Researcher: A lysine on the target's helical surface forms a salt bridge with our starting nanobody. The target is a bacterial DUF4375 domain-containing protein.

Target sequence: MQLQNEKMANYAFLIDMYEDSYFPDDLVKKGENILIALCQKIELTQPKTLAELYVLTHATTDQFNELQEEFWEKESEIETAAREAIAHDFDVIAGAYGFADADIEELIATRDW

Starting nanobody: EVQLVESGGGVVQPGGSLRLSCAASGFIILESDMYWYRQAAGIERELIASINPDGNTAYVDSVKGRFTISRDNSENTMYLQMNSLRAEDTGLYYCASLYLLGTDVFDVSDYWGQGTLVTVSS

Predicted complex (target, then binder):
Amino acid sequence: MQLQNEKMANYAFLIDMYEDSYFPDDLVKKGENILIALCQKIELTQPKTLAELYVLTHATTDQFNELQEEFWEKESEIETAAREAIAHDFDVIAGAYGFADADIEELIATRDW
Amino acid sequence: EVQLVESGGGVVQPGGSLRLSCAASGFIILESDMYWYRQAAGIERELIASINPDGNTAYVDSVKGRFTISRDNSENTMYLQMNSLRAEDTGLYYCASLYLLGTDVFDVSDYWGQGTLVTVSS
């Protein structure tokens, strides 16, 4: 496992989406990889303030915006349940890297979902 | 062999502009996330801007609206256009590149430049 943070190395990303057949597993896997990459980016760039963290999470949120089009193509979408699962995992990531005071709405502020 | 080289730093008056370049050699930036950092004397370095392979940008509030990050993949170069410069912008500016190899997000390469000095003084 490449992640240095033990909590995130053992974390089950997007578990509620994997457990719901409405969401294609291959697209949920892409979302999981986006979140793992966020963890890798945090570990390598070492943000020290919320402002720096939000640079990374806004860029990551933009990747989910692009993924939404693939969900649409498979007659699925990032809707309320998916939004809550993704937002929860962003919040868990922020907390695991020392940003327990991060605003969950700001973490995903650039979303179009 | 693998290098990121910043250029374009210098001395400028408050309100002035500078354009920084970050030229990559030994690798291709096309699929890399690219970042600008700055470090003032006695302070930890600060991540100030990012641009992903698709061209999406993000900035810290202190530079938003004044700085523009951009990339030219055909020139293998990233830029930082800095306008309305303030004394607080004085520091050493670094670029960084992060590449997550192929479709396997567990394989990562990162590269860092040596920095170019920007001094904003009257």
């Amino acid at each position: 496992m490449q992640l240095q943070n033990e909590k995130m190395a053992n974390y089950a990303f997007l578990i509620d989406m994997y457990e719901d057949s409405y969401f294609p597993d291959d697209l949920v896997k892409k979302g999981e990889n986006i979140l793992i990459a966020l963890c890798q980016k945090i570990e390598l760039t070492q943000p020290k303030t919320l402002a720096e963290l939000y640079v990374l999470t806004h860029a990551t949120t933009d990747q989910f915006n692009e993924l939404q089009e693939e969900f649409w193509e498979k007659e699925s979408e990032i809707e309320t349940a998916a939004r809550e699962a993704i937002a929860h995992d962003f919040d868990v990531i922020a907390g695991a890297y020392g940003f327990a005071d991060a605003d969950i709405e700001e973490l995903i502020a650039t979303r179009d979902w | 062999e693998v290098q990121l080289v910043e250029s374009g730093g210098g001395v400028v008056q408050p309100g002035g502009s500078l354009r920084l370049s970050c030229a990559a050699s030994g690798f291709i930036i096309l699929e890399s996330d690219m970042y600008w950092y700055r470090q003032a004397a006695g302070i930890e370095r600060e991540l100030i801007a990012s641009i992903n392979p698709d061209g999406n940008t993000a900035y810290v509030d202190s530079v938003k609206g004044r700085f523009t990050i951009s990339r030219d993949n055909s020139e293998n170069t990233m830029y930082l256009q800095m306008n309305s410069l303030r004394a607080e912008d004085t520091g050493l500016y670094y670029c960084a590149s992060l590449y997550l190899l192929g479709t396997d997000v567990f394989d990562v390469s990162d590269y860092w430049g040596q920095g170019t000095l920007v001094t904003v003084s009257s």

How do they meet?

Modeller: All structures and binding outcomes here are computed, not measured. Numbering runs sequentially along each chain, without an antibody scheme. That lysine, Lys41, pairs with binder Asp33 in CDR1. CDR3 rests against target Ala37, Gln40, Lys41 and Leu44, while the binder's framework Leu47 covers target Glu52, Val55 and Leu56.

Researcher: Binder Asp104, in CDR3, has no stable target contact. Is this binder improved by D104T?

Modeller: It appears so, by a large predicted margin, and this variant becomes the incumbent. Thr104 finds no lasting partner either, and binder Tyr35 loses target Leu56. The contacts don't explain the gain, though shedding negative charge may suit this acidic target.

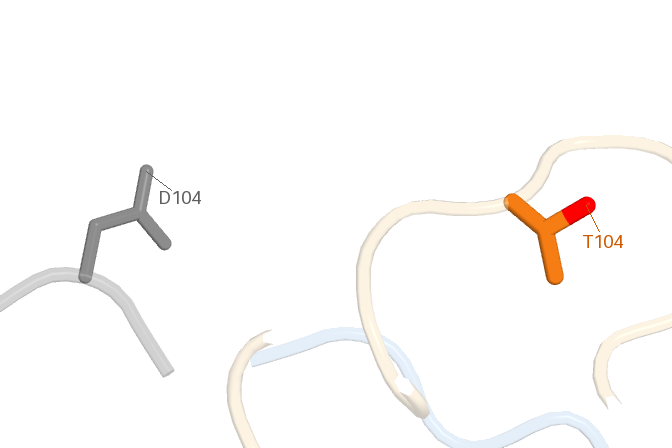
D104T, with the old binder overlaid on the new pose, the old side chain gray and the new orange; target residues, otherwise blue, are too distant to appear. Here and below, any dashes link polar atoms that lie close in one sampled model; the text counts only contacts that most of the models share.

Researcher: Binder Tyr35, in CDR1, rests on target Thr45. What would you anticipate from Y35G?

Modeller: A steep predicted decline. No reliable binding arrangement emerges, plausibly because glycine removes a ring that supports the interface.

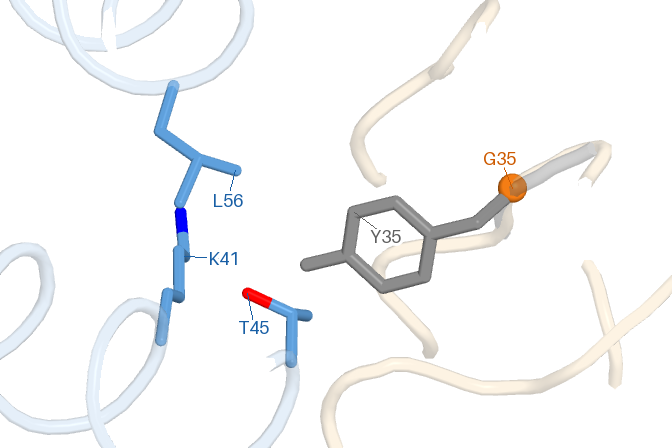
Y35G overlaid on the earlier pose, with target Lys41, Thr45 and Leu56.

Researcher: Binder Leu98, in CDR3, lies against target Lys41 and Leu44. What happens to binding in the L98E variant?

Modeller: It likely goes down sharply. Glu98 only grazes both, although binder Ala58 gains target Ala59. The spot probably favors nonpolar packing on the lysine's carbon chain over an opposite charge.

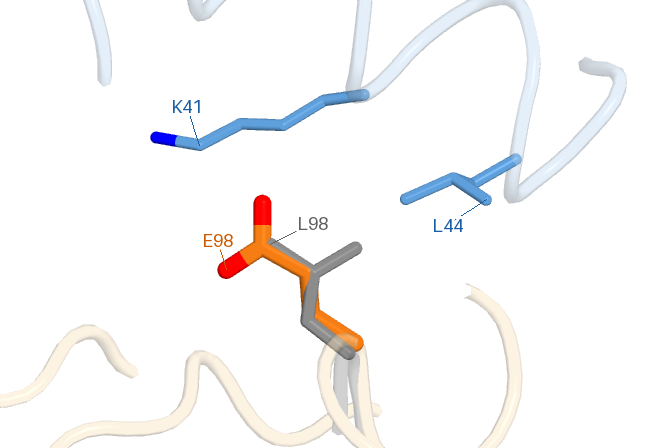
L98E with target Lys41 and Leu44.

Researcher: Binder Asn52, in CDR2, just brushes target Gln63. Is binding gained or reduced with N52A?

Modeller: Gained, in the prediction, so the replacement is kept. Ala52 has no persistent contact, but binder Tyr37 hydrogen-bonds to target Thr45's backbone and binder Leu101 meets target Leu44. A smaller side chain may let the surfaces settle together.

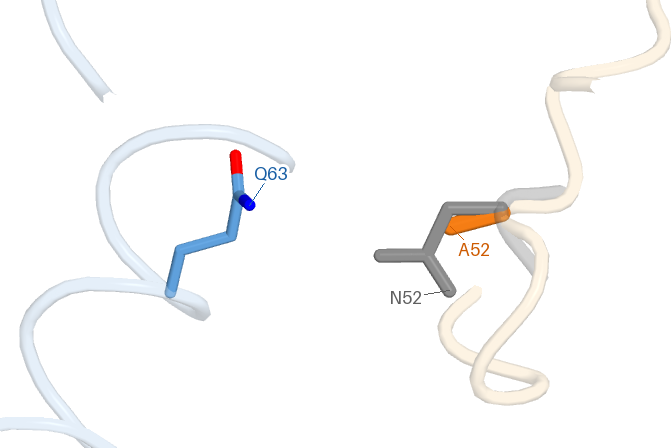
N52A with target Gln63.

Researcher: Binder Asp107, in CDR3, lacks a regular target partner. Is D107S affinity-enhancing, affinity-reducing or affinity-neutral?

Modeller: It is predicted to be strongly affinity-reducing. Ser107 skims target Leu44, and binder Leu98 and Val105 gain target Thr45 and Leu44 respectively, but the binder's new Tyr37 and Leu101 contacts vanish. Aspartate may help shape the loop.

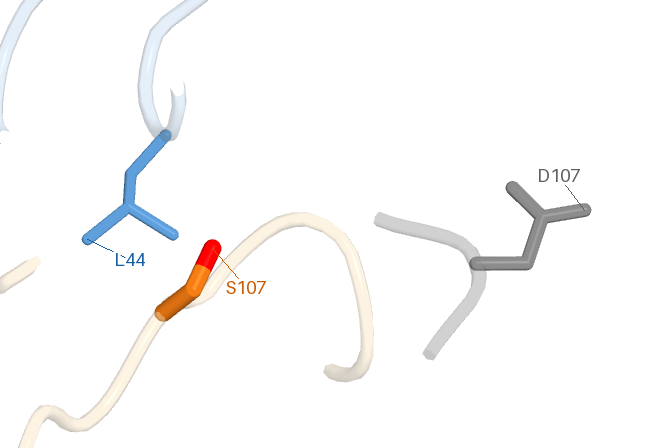
D107S with target Leu44, the old binder overlaid on the new pose.

Researcher: Binder Tyr35 still sits against target Thr45. Does Y35L improve the incumbent?

Modeller: It appears not; modelled binding worsens greatly. Leu35 hardly reaches Thr45, and binder Tyr37 loses its hydrogen bond, though binder Asn56 gains target Asp62. Together with glycine, this suggests that tyrosine's size and shape matter.

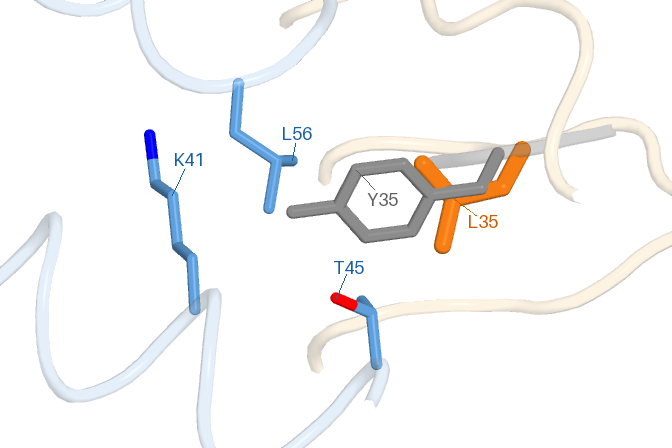
Y35L with target Lys41, Thr45 and Leu56.

Researcher: Binder Asn56, in CDR2, hydrogen-bonds to target Glu66. What would you expect from N56R?

Modeller: Essentially no predicted change, so the incumbent stays. Arg56 forms a salt bridge with Glu66, whose benefit may be offset by the cost of ordering and desolvating a long, charged side chain.

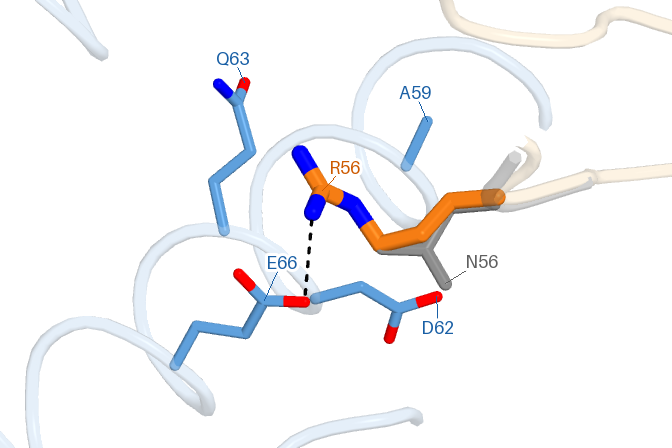
N56R with target Ala59, Asp62, Gln63 and Glu66.

Researcher: Binder Thr103, in CDR3, has no sustained target contact. What happens to binding with T103D?

Modeller: It likely falls a long way. Asp103 is also unpartnered, and binder Leu101 leaves target Leu44. As at position 104, negative charge may be unwelcome here.

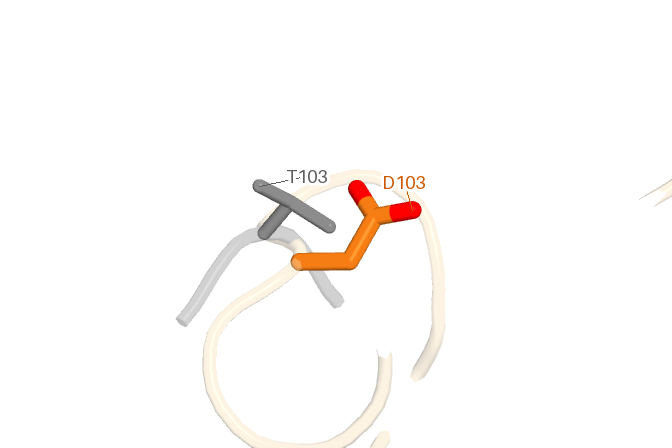
T103D, with no target residue near enough to draw.

Researcher: Binder Leu101, in CDR3, leans on target Leu44. Is binding gained or reduced with L101D?

Modeller: Greatly reduced, by prediction. Asp101 holds no stable contact and binder Tyr37 loses its hydrogen bond, although binder Leu100 picks up target Ala37, Gln40 and Lys41. A carboxylate is presumably a poor substitute in a leucine pairing.

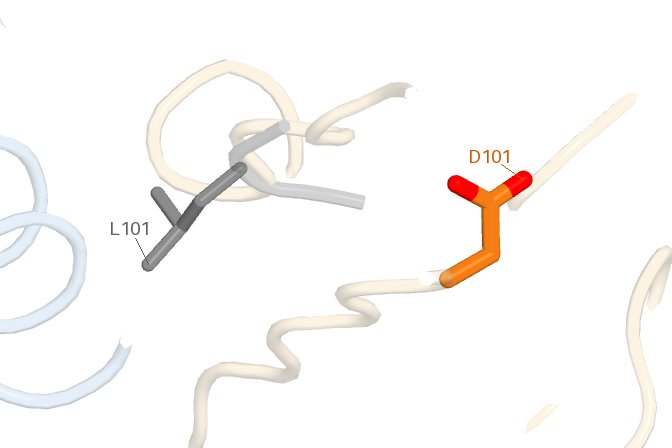
L101D, the old binder overlaid on the new pose, with no target residue close enough to show.

Researcher: Return to binder Asn56 and its hydrogen bond with target Glu66. How would you categorise N56K?

Modeller: As strongly affinity-reducing in the model. Lys56 forms a salt bridge with Glu66 just as arginine does, so the contacts don't explain the difference. Perhaps arginine's broader hydrogen bonding repays costs that lysine cannot.

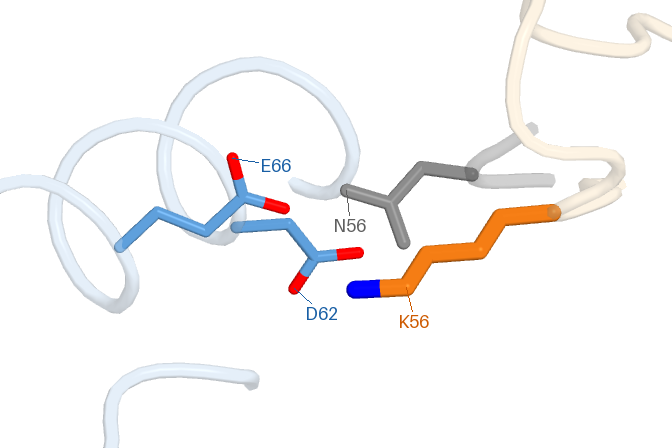
N56K with target Asp62 and Glu66.

Researcher: Binder Leu98 touches target Lys41 and Leu44. Is the binder improved by L98Y?

Modeller: It appears not; predicted binding is much worse. Tyr98 retains only Leu44, and the binder's Tyr37 and Leu101 contacts disappear. With glutamate also disfavored, the position seems to prefer a moderately sized, nonpolar side chain.

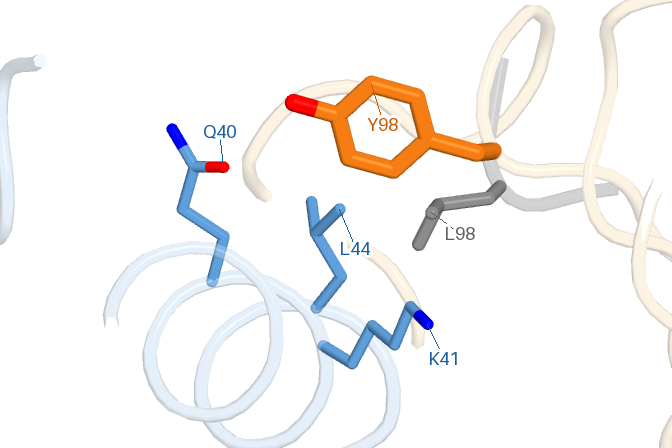
L98Y with target Gln40, Lys41 and Leu44.

Researcher: Binder Gly102, in CDR3, grazes target Leu44. What would you anticipate from a G102P trial?

Modeller: A large computed decline. The binder has no dependable placement, perhaps because proline forbids a backbone shape that glycine allows.

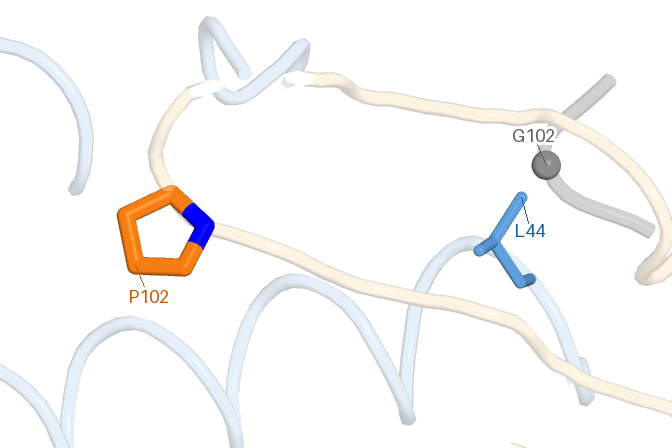
G102P overlaid on the earlier pose, with target Leu44.

Researcher: Binder Val105, in CDR3, has no consistent target partner. What happens to binding in the V105Y variant?

Modeller: It likely goes up, and this becomes the incumbent. Tyr105 lies across target Ala37, Gln40 and Lys41, and both it and binder Thr103 make backbone hydrogen bonds to Gln40. The ring's reach probably anchors the loop, outweighing the loss of the binder's Tyr37 and Leu101 contacts.

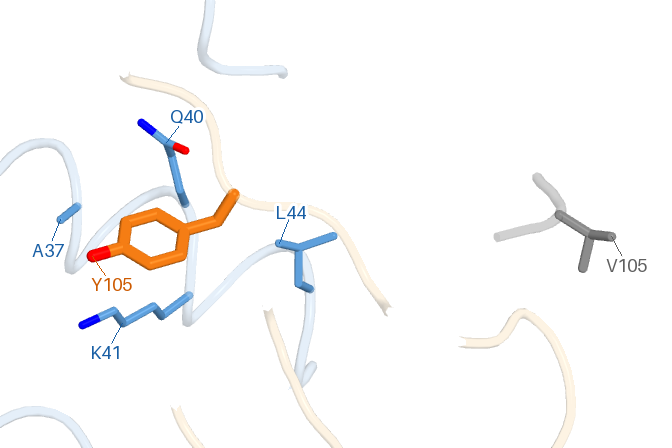
V105Y with target Ala37, Gln40, Lys41 and Leu44, the old binder overlaid on the new pose.

Researcher: Binder Asp33 holds the salt bridge to target Lys41. Is binding gained or reduced with D33T?

Modeller: Predicted binding is sharply reduced. Thr33 has no lasting contact and the binder docks differently, suggesting that the charge pair helps set its orientation.

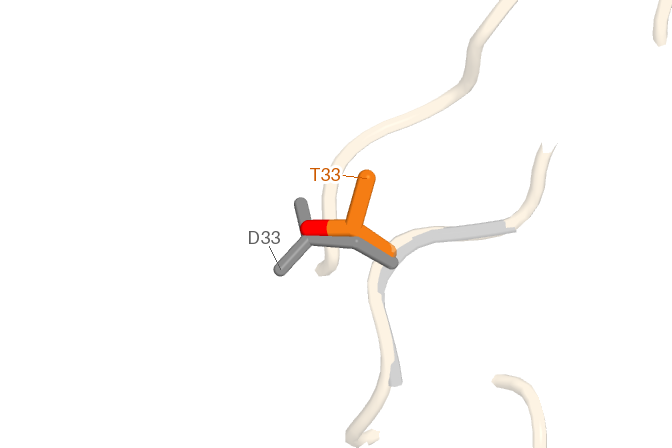
D33T, the old binder overlaid on the new pose, with no target residue within drawing range.

Researcher: Binder Ala58, in CDR2, sits on target Val55. How would you categorise A58F?

Modeller: As strongly affinity-reducing, by prediction. No convincing complex forms, probably because a phenyl ring overfills a space suited to a methyl group.

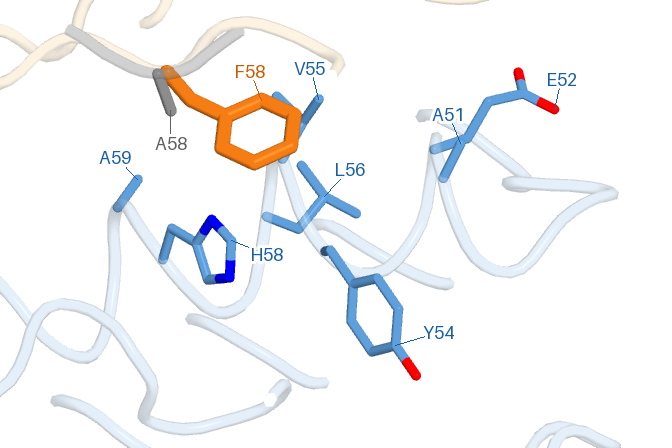
A58F overlaid on the earlier pose, with target residues including Val55, Leu56, His58 and Ala59.

Researcher: Binder Asp107 now brushes target Leu44. Is the incumbent improved by D107F?

Modeller: It appears not; computed binding worsens greatly. Phe107 presses against target Leu44 and Thr45, and binder Tyr35 and Asp54 gain target Leu56 and Glu66 respectively. However, binder Val60 loses target Val55, binder Thr103 its bond to target Gln40, and binder Tyr105 its contact with target Ala37. As with serine, removing aspartate may rearrange the loop.

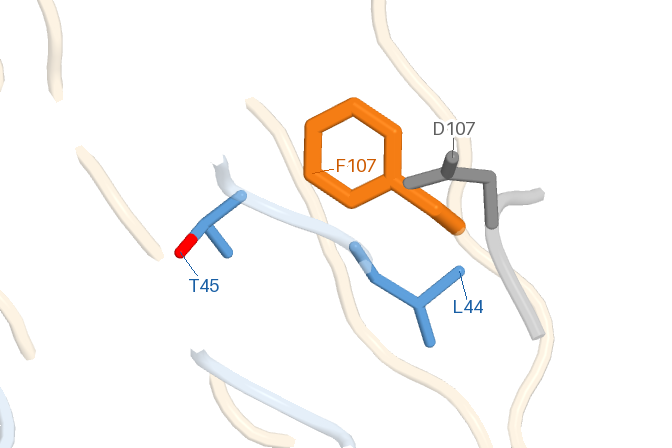
D107F with target Leu44 and Thr45.

Researcher: Binder Pro53, in CDR2, makes no regular target contact. What would you expect from P53R?

Modeller: A severe predicted decline. The binding arrangement becomes uncertain, so contacts offer no explanation, but proline may hold CDR2 in shape.

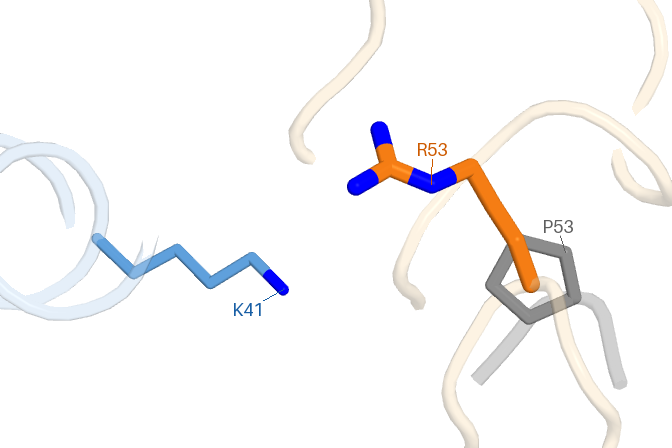
P53R overlaid on the earlier pose, with target Lys41.

Researcher: Which design comes out best overall?

Modeller: The one carrying D104T, N52A and V105Y. It is predicted to bind far better than the start, with a confidently modelled interface.

Final sequence: EVQLVESGGGVVQPGGSLRLSCAASGFIILESDMYWYRQAAGIERELIASIAPDGNTAYVDSVKGRFTISRDNSENTMYLQMNSLRAEDTGLYYCASLYLLGTTYFDVSDYWGQGTLVTVSS

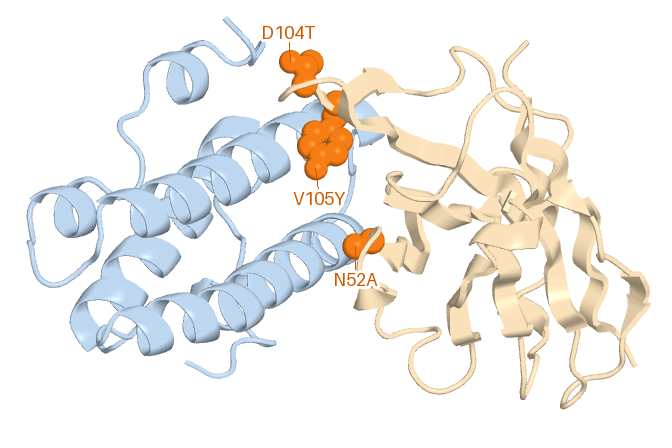
The final complex, with the target pale blue, the binder pale orange and the side chains from N52A, D104T and V105Y as orange spheres.

Researcher: What does this target want from a binder?

Modeller: The predictions favor surrounding target Lys41 with an acidic Asp33, a nonpolar Leu98 and an aromatic Tyr105 from the binder, while the CDR3 backbone bonds to target Gln40. They also favor binder Tyr35's ring on target Thr45 and a small Ala58 on target Val55. Binder Leu47 and Val60 add framework packing, though no trial tests them.

Elsewhere in the binder, they favor alanine at 52 and threonine at 104, and keeping Pro53, Gly102 and Asp107, possibly for loop shape. Position 56 accepts asparagine or arginine, but lysine fares poorly. They disfavor acidic side chains at 98, 101, 103 and 104, and bulky rings at 58, 98 and 107, even where a ring adds contacts of its own.